Target, 5-carboxymethyl-2-hydroxymuconate isomerase from Paracoccaceae: MANVKFFIDAALMREKDAALDGLLAQTRALLCARLDIPEAACQFVAIGVRSLADQPAVNIEISLLPKPDRTAEKLRSLCEDARDIATRILSAHTAVRCAQLDAATYIAIK

Starting nanobody, numbered sequentially along the chain: QVQLQESGGGLVQAGGSLRLSCAASGSTSGIRFMGWYRQAPGKQREFVAISMKLTPIYAGSVKGRFTISRDNAKNTVYLQMNSLEPEDTAVYYCNVFVGEKNYWGQGTQVTVSA

All structures and effects on binding were computed, and none was measured experimentally.

## Step 1: F97I

For F97I, much weaker binding to the target was computed. Phe97, in the binder's CDR3, had packed against target Arg88, and the mutant could not be placed with confidence. A flat ring can lie along an arginine side chain, which the shorter, branched isoleucine probably did less well. The starting design remained the current lead.

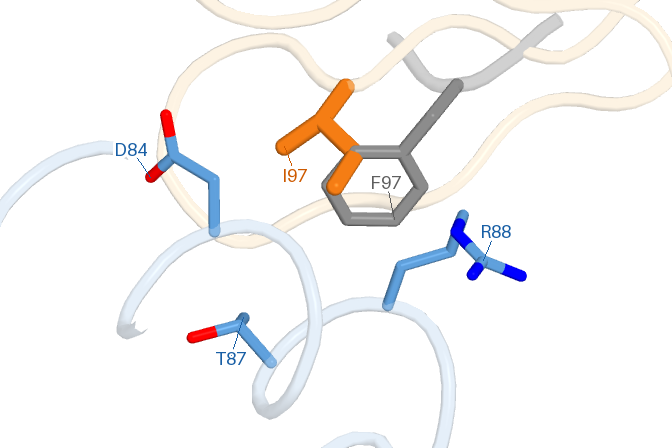
F97I near target Asp84, Thr87 and Arg88, with the old side chain in gray, the new one in orange and target residues in blue. Each close-up shows one of several predicted models, with close polar atoms joined by dashes; the text goes by what most predictions agree on, which may be fewer bonds.

## Step 2: R32N, I50D, F97L

The R32N, I50D, F97L mutant was predicted to be strongly affinity-reducing. In the current lead, CDR1 Arg32 formed salt bridges with target Asp81 and Asp84, while CDR2 Ile50 rested against target Gln26. The mutations removed the positive charge, made a packing residue acidic and took away the ring at 97. No reliable complex emerged, and their effects could not be separated.

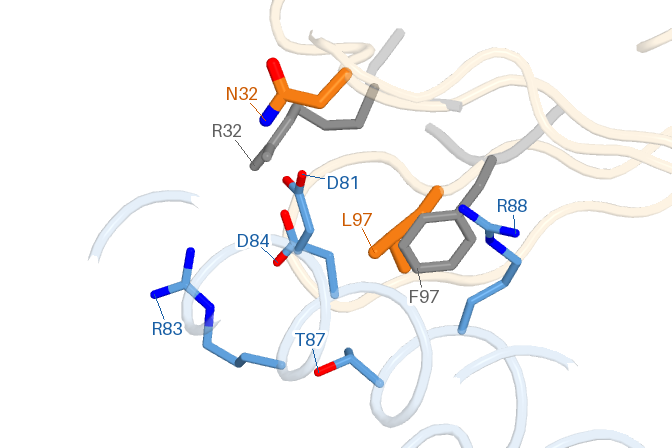
F97L and R32N near target Asp81, Arg83, Asp84 and Arg88.

## Step 3: R32Q, F97L, E100W

With R32Q, F97L and E100W, modelled binding weakened sharply. CDR3 Glu100 had only grazed target Thr87, so it had little contact to lose. Giving up both the Arg32 salt bridges and the Phe97 ring was a plausible cause, although the binding geometry was too uncertain to exclude an effect of the bulky tryptophan.

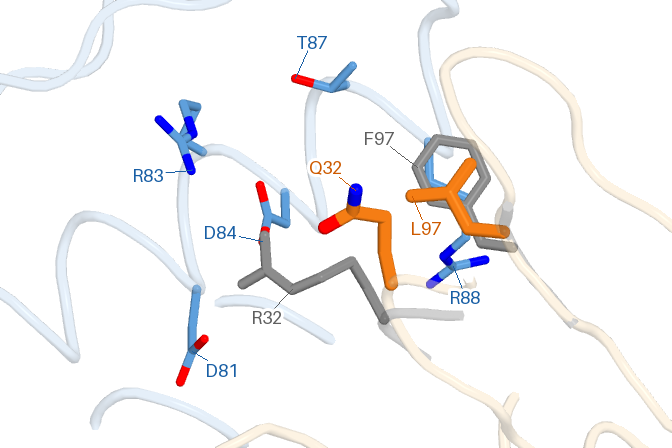
R32Q and F97L near target Asp81, Asp84 and Arg88.

## Step 4: I50H

The calculation for I50H gave weaker binding. The binder's Ile50 had packed on target Gln26, and no dependable pose was found with histidine. A rigid, polar ring may have fitted poorly in a space suited to an aliphatic side chain.

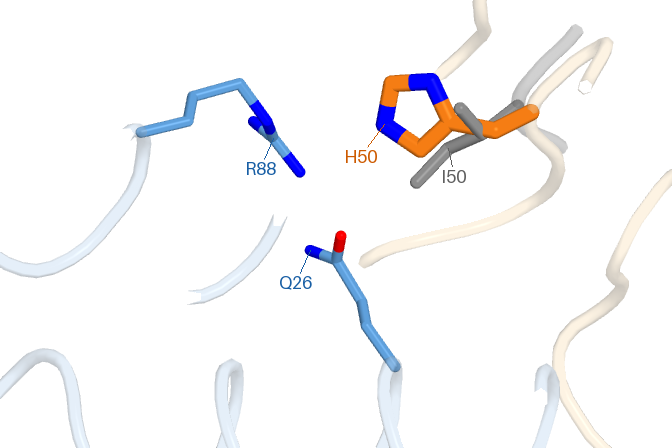
I50H near target Gln26 and Arg88.

## Step 5: L54Q, F97L

The L54Q, F97L mutant was classed as affinity-reducing in the prediction. CDR2 Leu54 had lain against target Arg34, so both mutations altered packing on a target arginine. The pose was unresolved, and either could have been responsible.

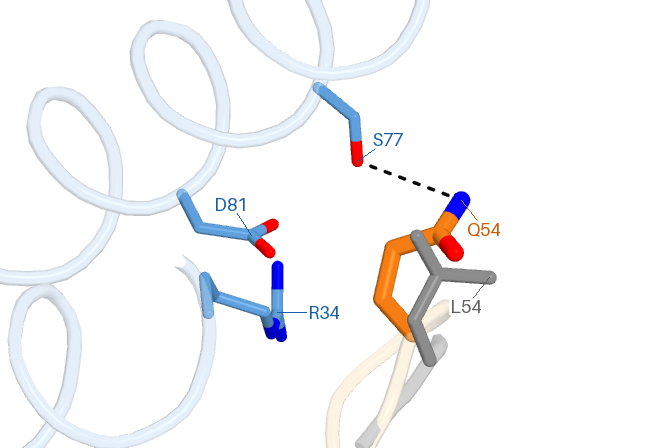
L54Q near target Arg34, Ser77 and Asp81.

## Step 6: F33N, K53N

With F33N and K53N, predicted binding held roughly steady. CDR1 Phe33 had packed on target Asp84, Ile85 and Arg88, whereas Asn33 only brushed Asp84. In CDR2, position 53 traded a marginal contact with target Glu80 for marginal ones with Ser77 and Asp81. Losing the ring cost surprisingly little, perhaps because a polar residue suited the acidic surroundings. The current lead was unchanged.

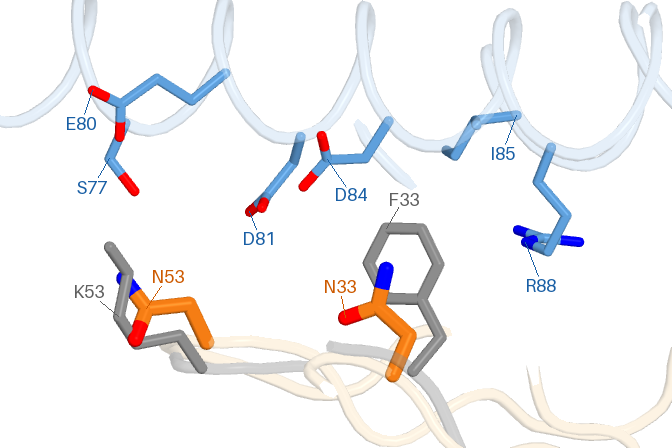
F33N and K53N near target Glu80, Asp81, Asp84, Ile85 and Arg88.

## Step 7: R32I

Computed binding for R32I was far weaker, with no trustworthy pose. Isoleucine could not replace the salt bridges from binder Arg32 to target Asp81 and Asp84. This design apparently relied on them when no other mutation compensated, even though Arg32 also sat near the like charge of target Arg83.

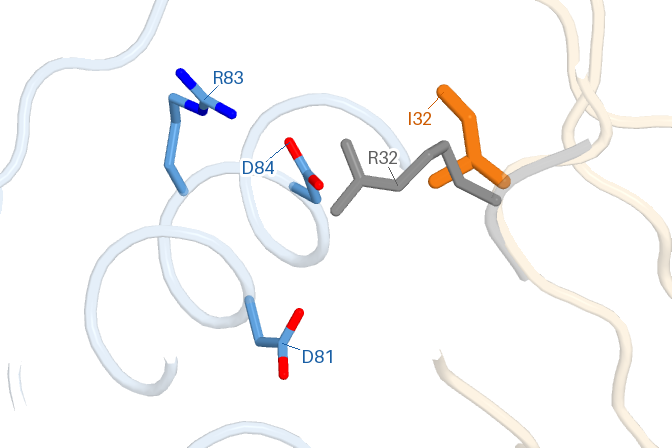
R32I laid onto the earlier design's pose, near target Asp81, Arg83 and Asp84.

## Step 8: T55S, P56N

The T55S, P56N mutant was predicted to be affinity-enhancing. In CDR2, Thr55 had scarcely reached target Arg34, but Ser55 hydrogen-bonded to it. Asn56, like the proline before it, only skimmed target Ala33. Elsewhere, binder Arg32 was no longer close to target Arg83, and binder Met52 lost its packing on target Leu30.

A smaller side chain and a freer backbone may together have let the loop settle into the new bond. Both mutations were carried forward in the current lead.

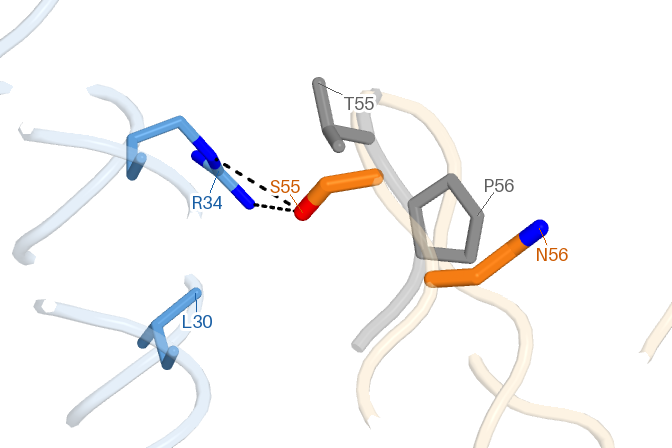
T55S and P56N near target Leu30 and Arg34.

## Step 9: N95L, F97E, N102Y

With N95L, F97E and N102Y, binding was predicted to weaken greatly. All three CDR3 positions had faced target Arg88: Asn95 touched it lightly, Phe97 packed on it, and Asn102 both packed on it and hydrogen-bonded to its backbone. Glutamate might in principle have paired with the arginine, but no convincing complex was obtained with these combined changes.

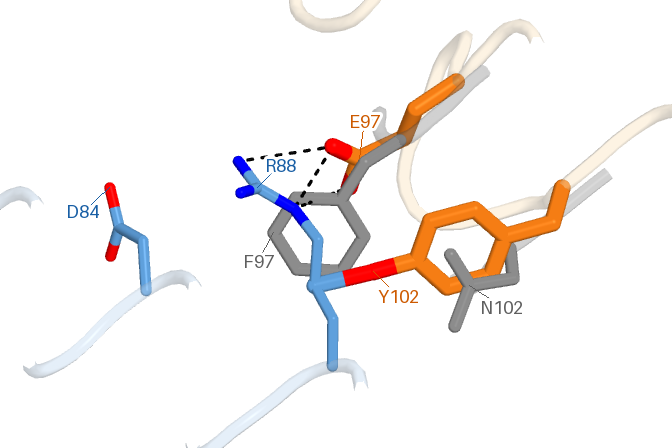
N102Y and F97E near target Asp84 and Arg88.

## Step 10: F33V, I50L, Y58R

For F33V, I50L and Y58R, weaker binding was computed. Binder Val33 kept the packing on target Arg88 but lost Asp84 and Ile85. Leu50 retained target Gln26 and added Arg88, while CDR2 position 58 still only grazed target Ala29.

Binder Phe97 gained target Thr87, and Arg32 again approached target Arg83. Valine, offering neither a ring's reach nor a polar group, may have contributed to the decline.

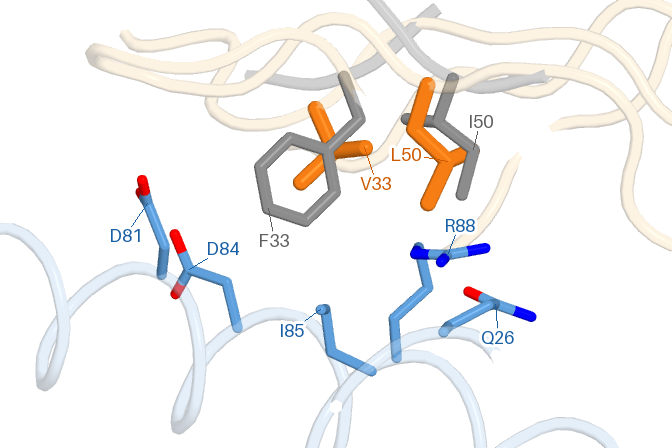
F33V and I50L near target Gln26, Asp84, Ile85 and Arg88.

## Step 11: S55G, F97I

The S55G, F97I mutant was modelled as strongly affinity-reducing, and its position on the target was uncertain. Glycine removed the hydroxyl of Ser55, the binder residue bonded to target Arg34. F97I had already been very costly alone and could have accounted for the result.

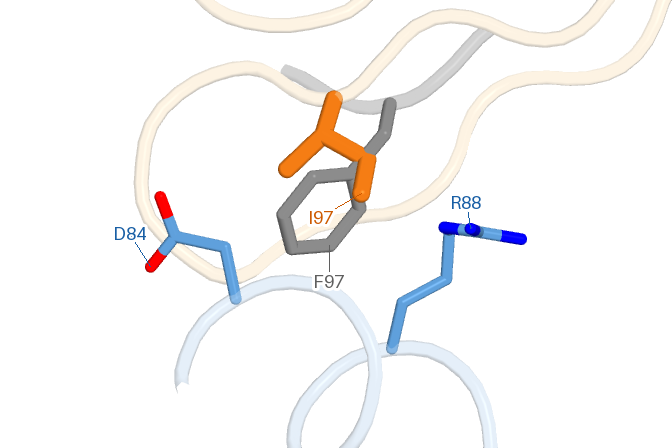
F97I near target Asp84 and Arg88.

## Step 12: S55W, I57Y, F97K

With S55W, I57Y and F97K, modelled binding fell steeply. CDR2 Ile57 had nestled against target Gln26, Ala29 and Leu30. Larger rings there and at 55 may have crowded this helical surface, while Lys97 put a positive charge where the binder had met target Arg88. Without a reliable pose, neither explanation could be confirmed.

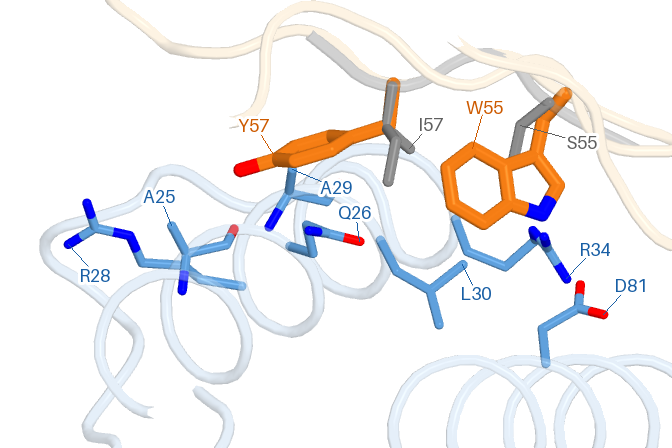
I57Y and S55W laid onto the earlier design's pose, near target Gln26, Ala29, Leu30 and Arg34.

## Step 13: S55W

The calculation for S55W alone gave weaker binding. Binder Trp55 packed against target Arg34 but lost the hydrogen bond that serine had made. A small polar group therefore seemed more useful here than added bulk.

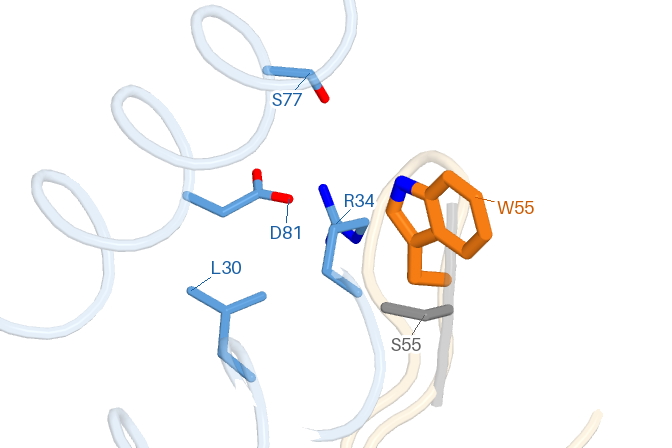
S55W near target Leu30, Arg34, Ser77 and Asp81.

## Step 14: F33H

The F33H mutant was classed as affinity-enhancing in the prediction. Where binder Phe33 had packed on target Asp84, Ile85 and Arg88, His33 packed on Asp81 and hydrogen-bonded to it. Binder Phe97 also gained target Thr87, although Arg32 returned to the vicinity of target Arg83.

Histidine probably suited this charged patch by combining a ring with hydrogen-bonding nitrogens. F33H joined the current lead.

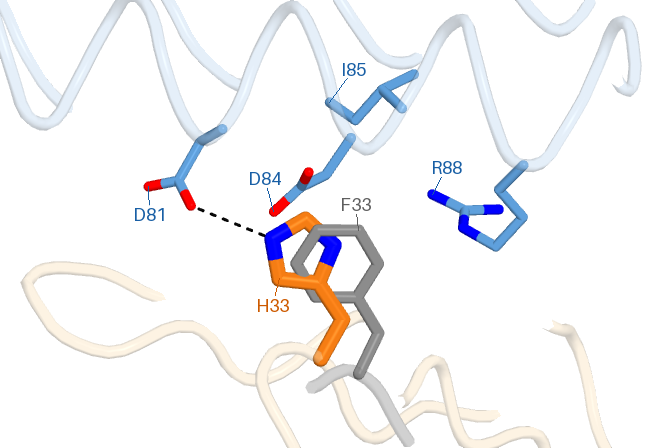
F33H near target Asp81, Asp84, Ile85 and Arg88.

## Step 15: Y58K, F97Y

With Y58K and F97Y, predicted binding weakened substantially. Binder position 58 remained at the fringe of target Ala29. Phe97 had covered target Asp84, Thr87 and Arg88, but Tyr97 kept only Arg88.

Binder His33 exchanged its hydrogen bond to target Asp81 for one to Arg88 and packed on Asp84 and Arg88. Leu54 lost target Arg34, and Arg32 drew away from target Arg83. The added hydroxyl at 97 may have shifted the interface, but it was not tested alone.

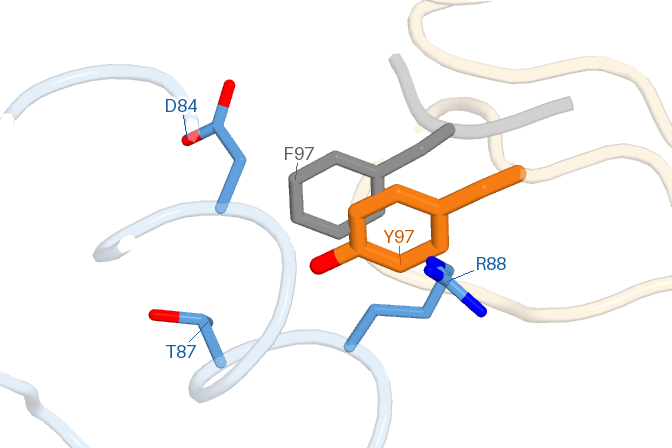
F97Y near target Asp84, Thr87 and Arg88.

## Step 16: R32N, L54Q

For R32N and L54Q, weaker binding was computed. Binder Asn32 made a hydrogen bond to target Asp84 in place of arginine's salt bridge and packing. Gln54 bonded to target Ser77 instead of packing on Arg34.

Binder His33 gained packing on target Asp84 and Ile85, but Ile50 lost Gln26. The new neutral hydrogen bonds apparently did not repay the lost charge pairing and packing.

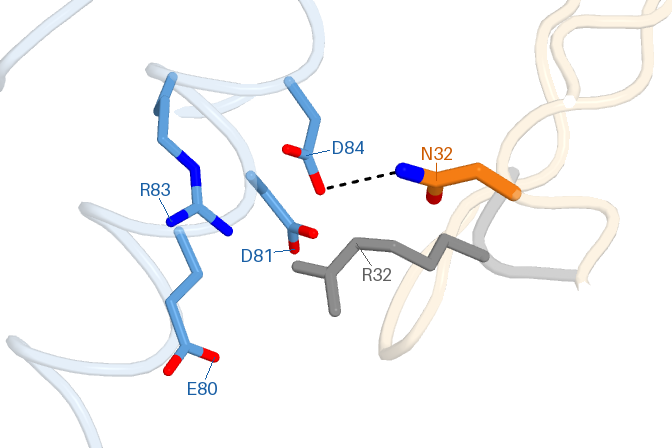
R32N near target Glu80, Asp81, Arg83 and Asp84.

## Step 17: R32Y, L54F, Y58L

The R32Y, L54F, Y58L mutant was predicted to be affinity-enhancing. Binder Tyr32 made no stable target contact, shedding both the salt bridge to Asp84 and the proximity to Arg83. Position 54 left target Arg34: Phe54 packed on Ser77, Glu80 and Asp81, with a backbone hydrogen bond to Asp81. Leu58 remained marginal at target Ala29.

Binder His33 switched its hydrogen bond from target Asp81 to Arg88 and packed on Asp84 and Arg88. Phe97 lost target Thr87, and Asn102 stopped packing on Arg88. The broader CDR2 contact may have made Arg32 dispensable, although no mutation was isolated. All three entered the current lead.

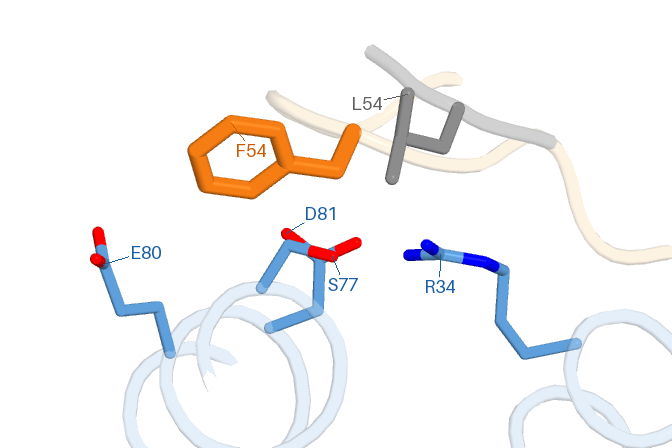
L54F near target Arg34, Ser77, Glu80 and Asp81.

## Step 18: K53R, F54P

With K53R and F54P, modelled binding dropped sharply, and no credible pose remained. In the current lead, binder Lys53 formed a salt bridge with target Glu80. Arginine preserved the charge, so proline was the likelier cause: it removed the Phe54 ring and lacked the backbone NH needed to donate a hydrogen bond to target Asp81.

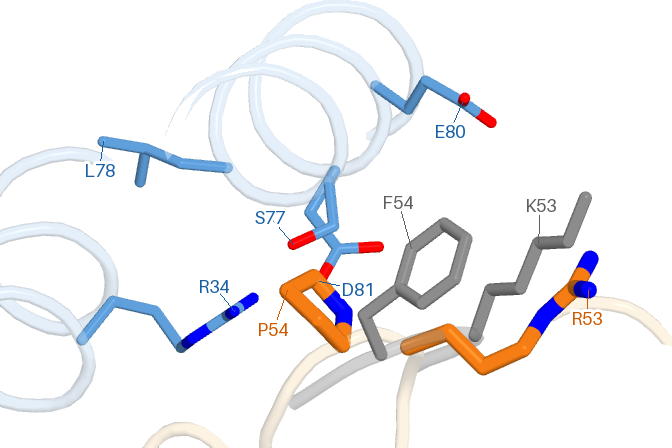
F54P and K53R laid onto the earlier design's pose, near target Ser77, Glu80 and Asp81.

## Step 19: S55H, I57N

Computed binding for S55H and I57N was far weaker. Binder Ser55 had by now been hydrogen-bonded to both target Arg34 and Asp81, and histidine may have been too large for that space. Asn57 put a polar group where isoleucine had packed on target Gln26, Ala29 and Leu30. The mutant could not be positioned reliably, leaving each mutation's share unknown.

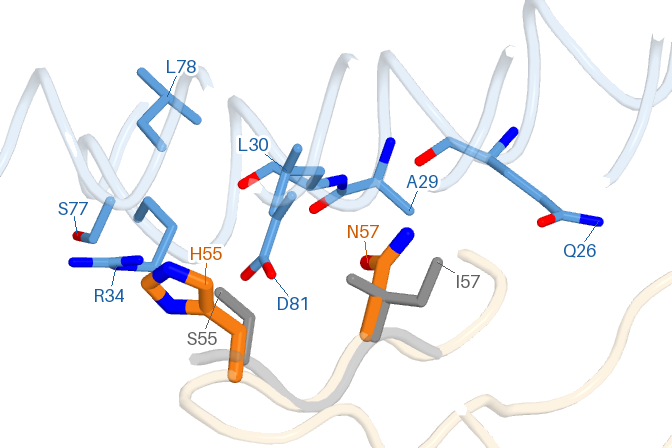
I57N and S55H laid onto the earlier design's pose, near target Gln26, Ala29, Leu30, Arg34 and Asp81.

## Final design and target preferences

The best design came from step 17 and carried R32Y, F33H, L54F, T55S, P56N and Y58L. Its interface was modelled with confidence, and its predicted binding was much stronger than that of the starting nanobody.

Final sequence: QVQLQESGGGLVQAGGSLRLSCAASGSTSGIYHMGWYRQAPGKQREFVAISMKFSNILAGSVKGRFTISRDNAKNTVYLQMNSLEPEDTAVYYCNVFVGEKNYWGQGTQVTVSA

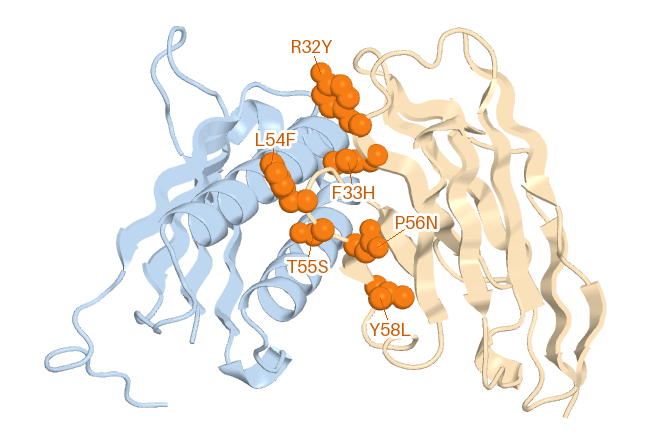
The final complex, with the target in pale blue, the binder in pale orange and side chains that differ from the start as orange spheres.

The predictions favored a binder that met the target's charged helical surface with rings and well-placed polar groups. Around target Arg88, they favored Phe97 for packing and His33 for hydrogen bonding, with His33 also covering Asp84 and Ile85. Framework Tyr37, never varied, bonded to target Arg88 and Gln26.

Along target Ser77, Glu80 and Asp81, the preferred CDR2 offered a positive charge at 53, an aromatic ring with a free backbone NH at 54, and a small serine at 55 that linked Asp81 to Arg34. Nonpolar side chains supplied further packing: binder Phe47, Ile50 and Ile57 on the target patch of Ala25, Gln26, Ala29 and Leu30, and Met52 on Asp81 and Ile85.

The predictions argued against replacing Phe97, since every variant that did so fared worse, and against bulk at 55. Polar residues at 50 or 57 and proline at 54 were also disfavored, though mostly on evidence from combined mutations. Removing Arg32 was tolerated only in the variant that also gained the Phe54 contacts.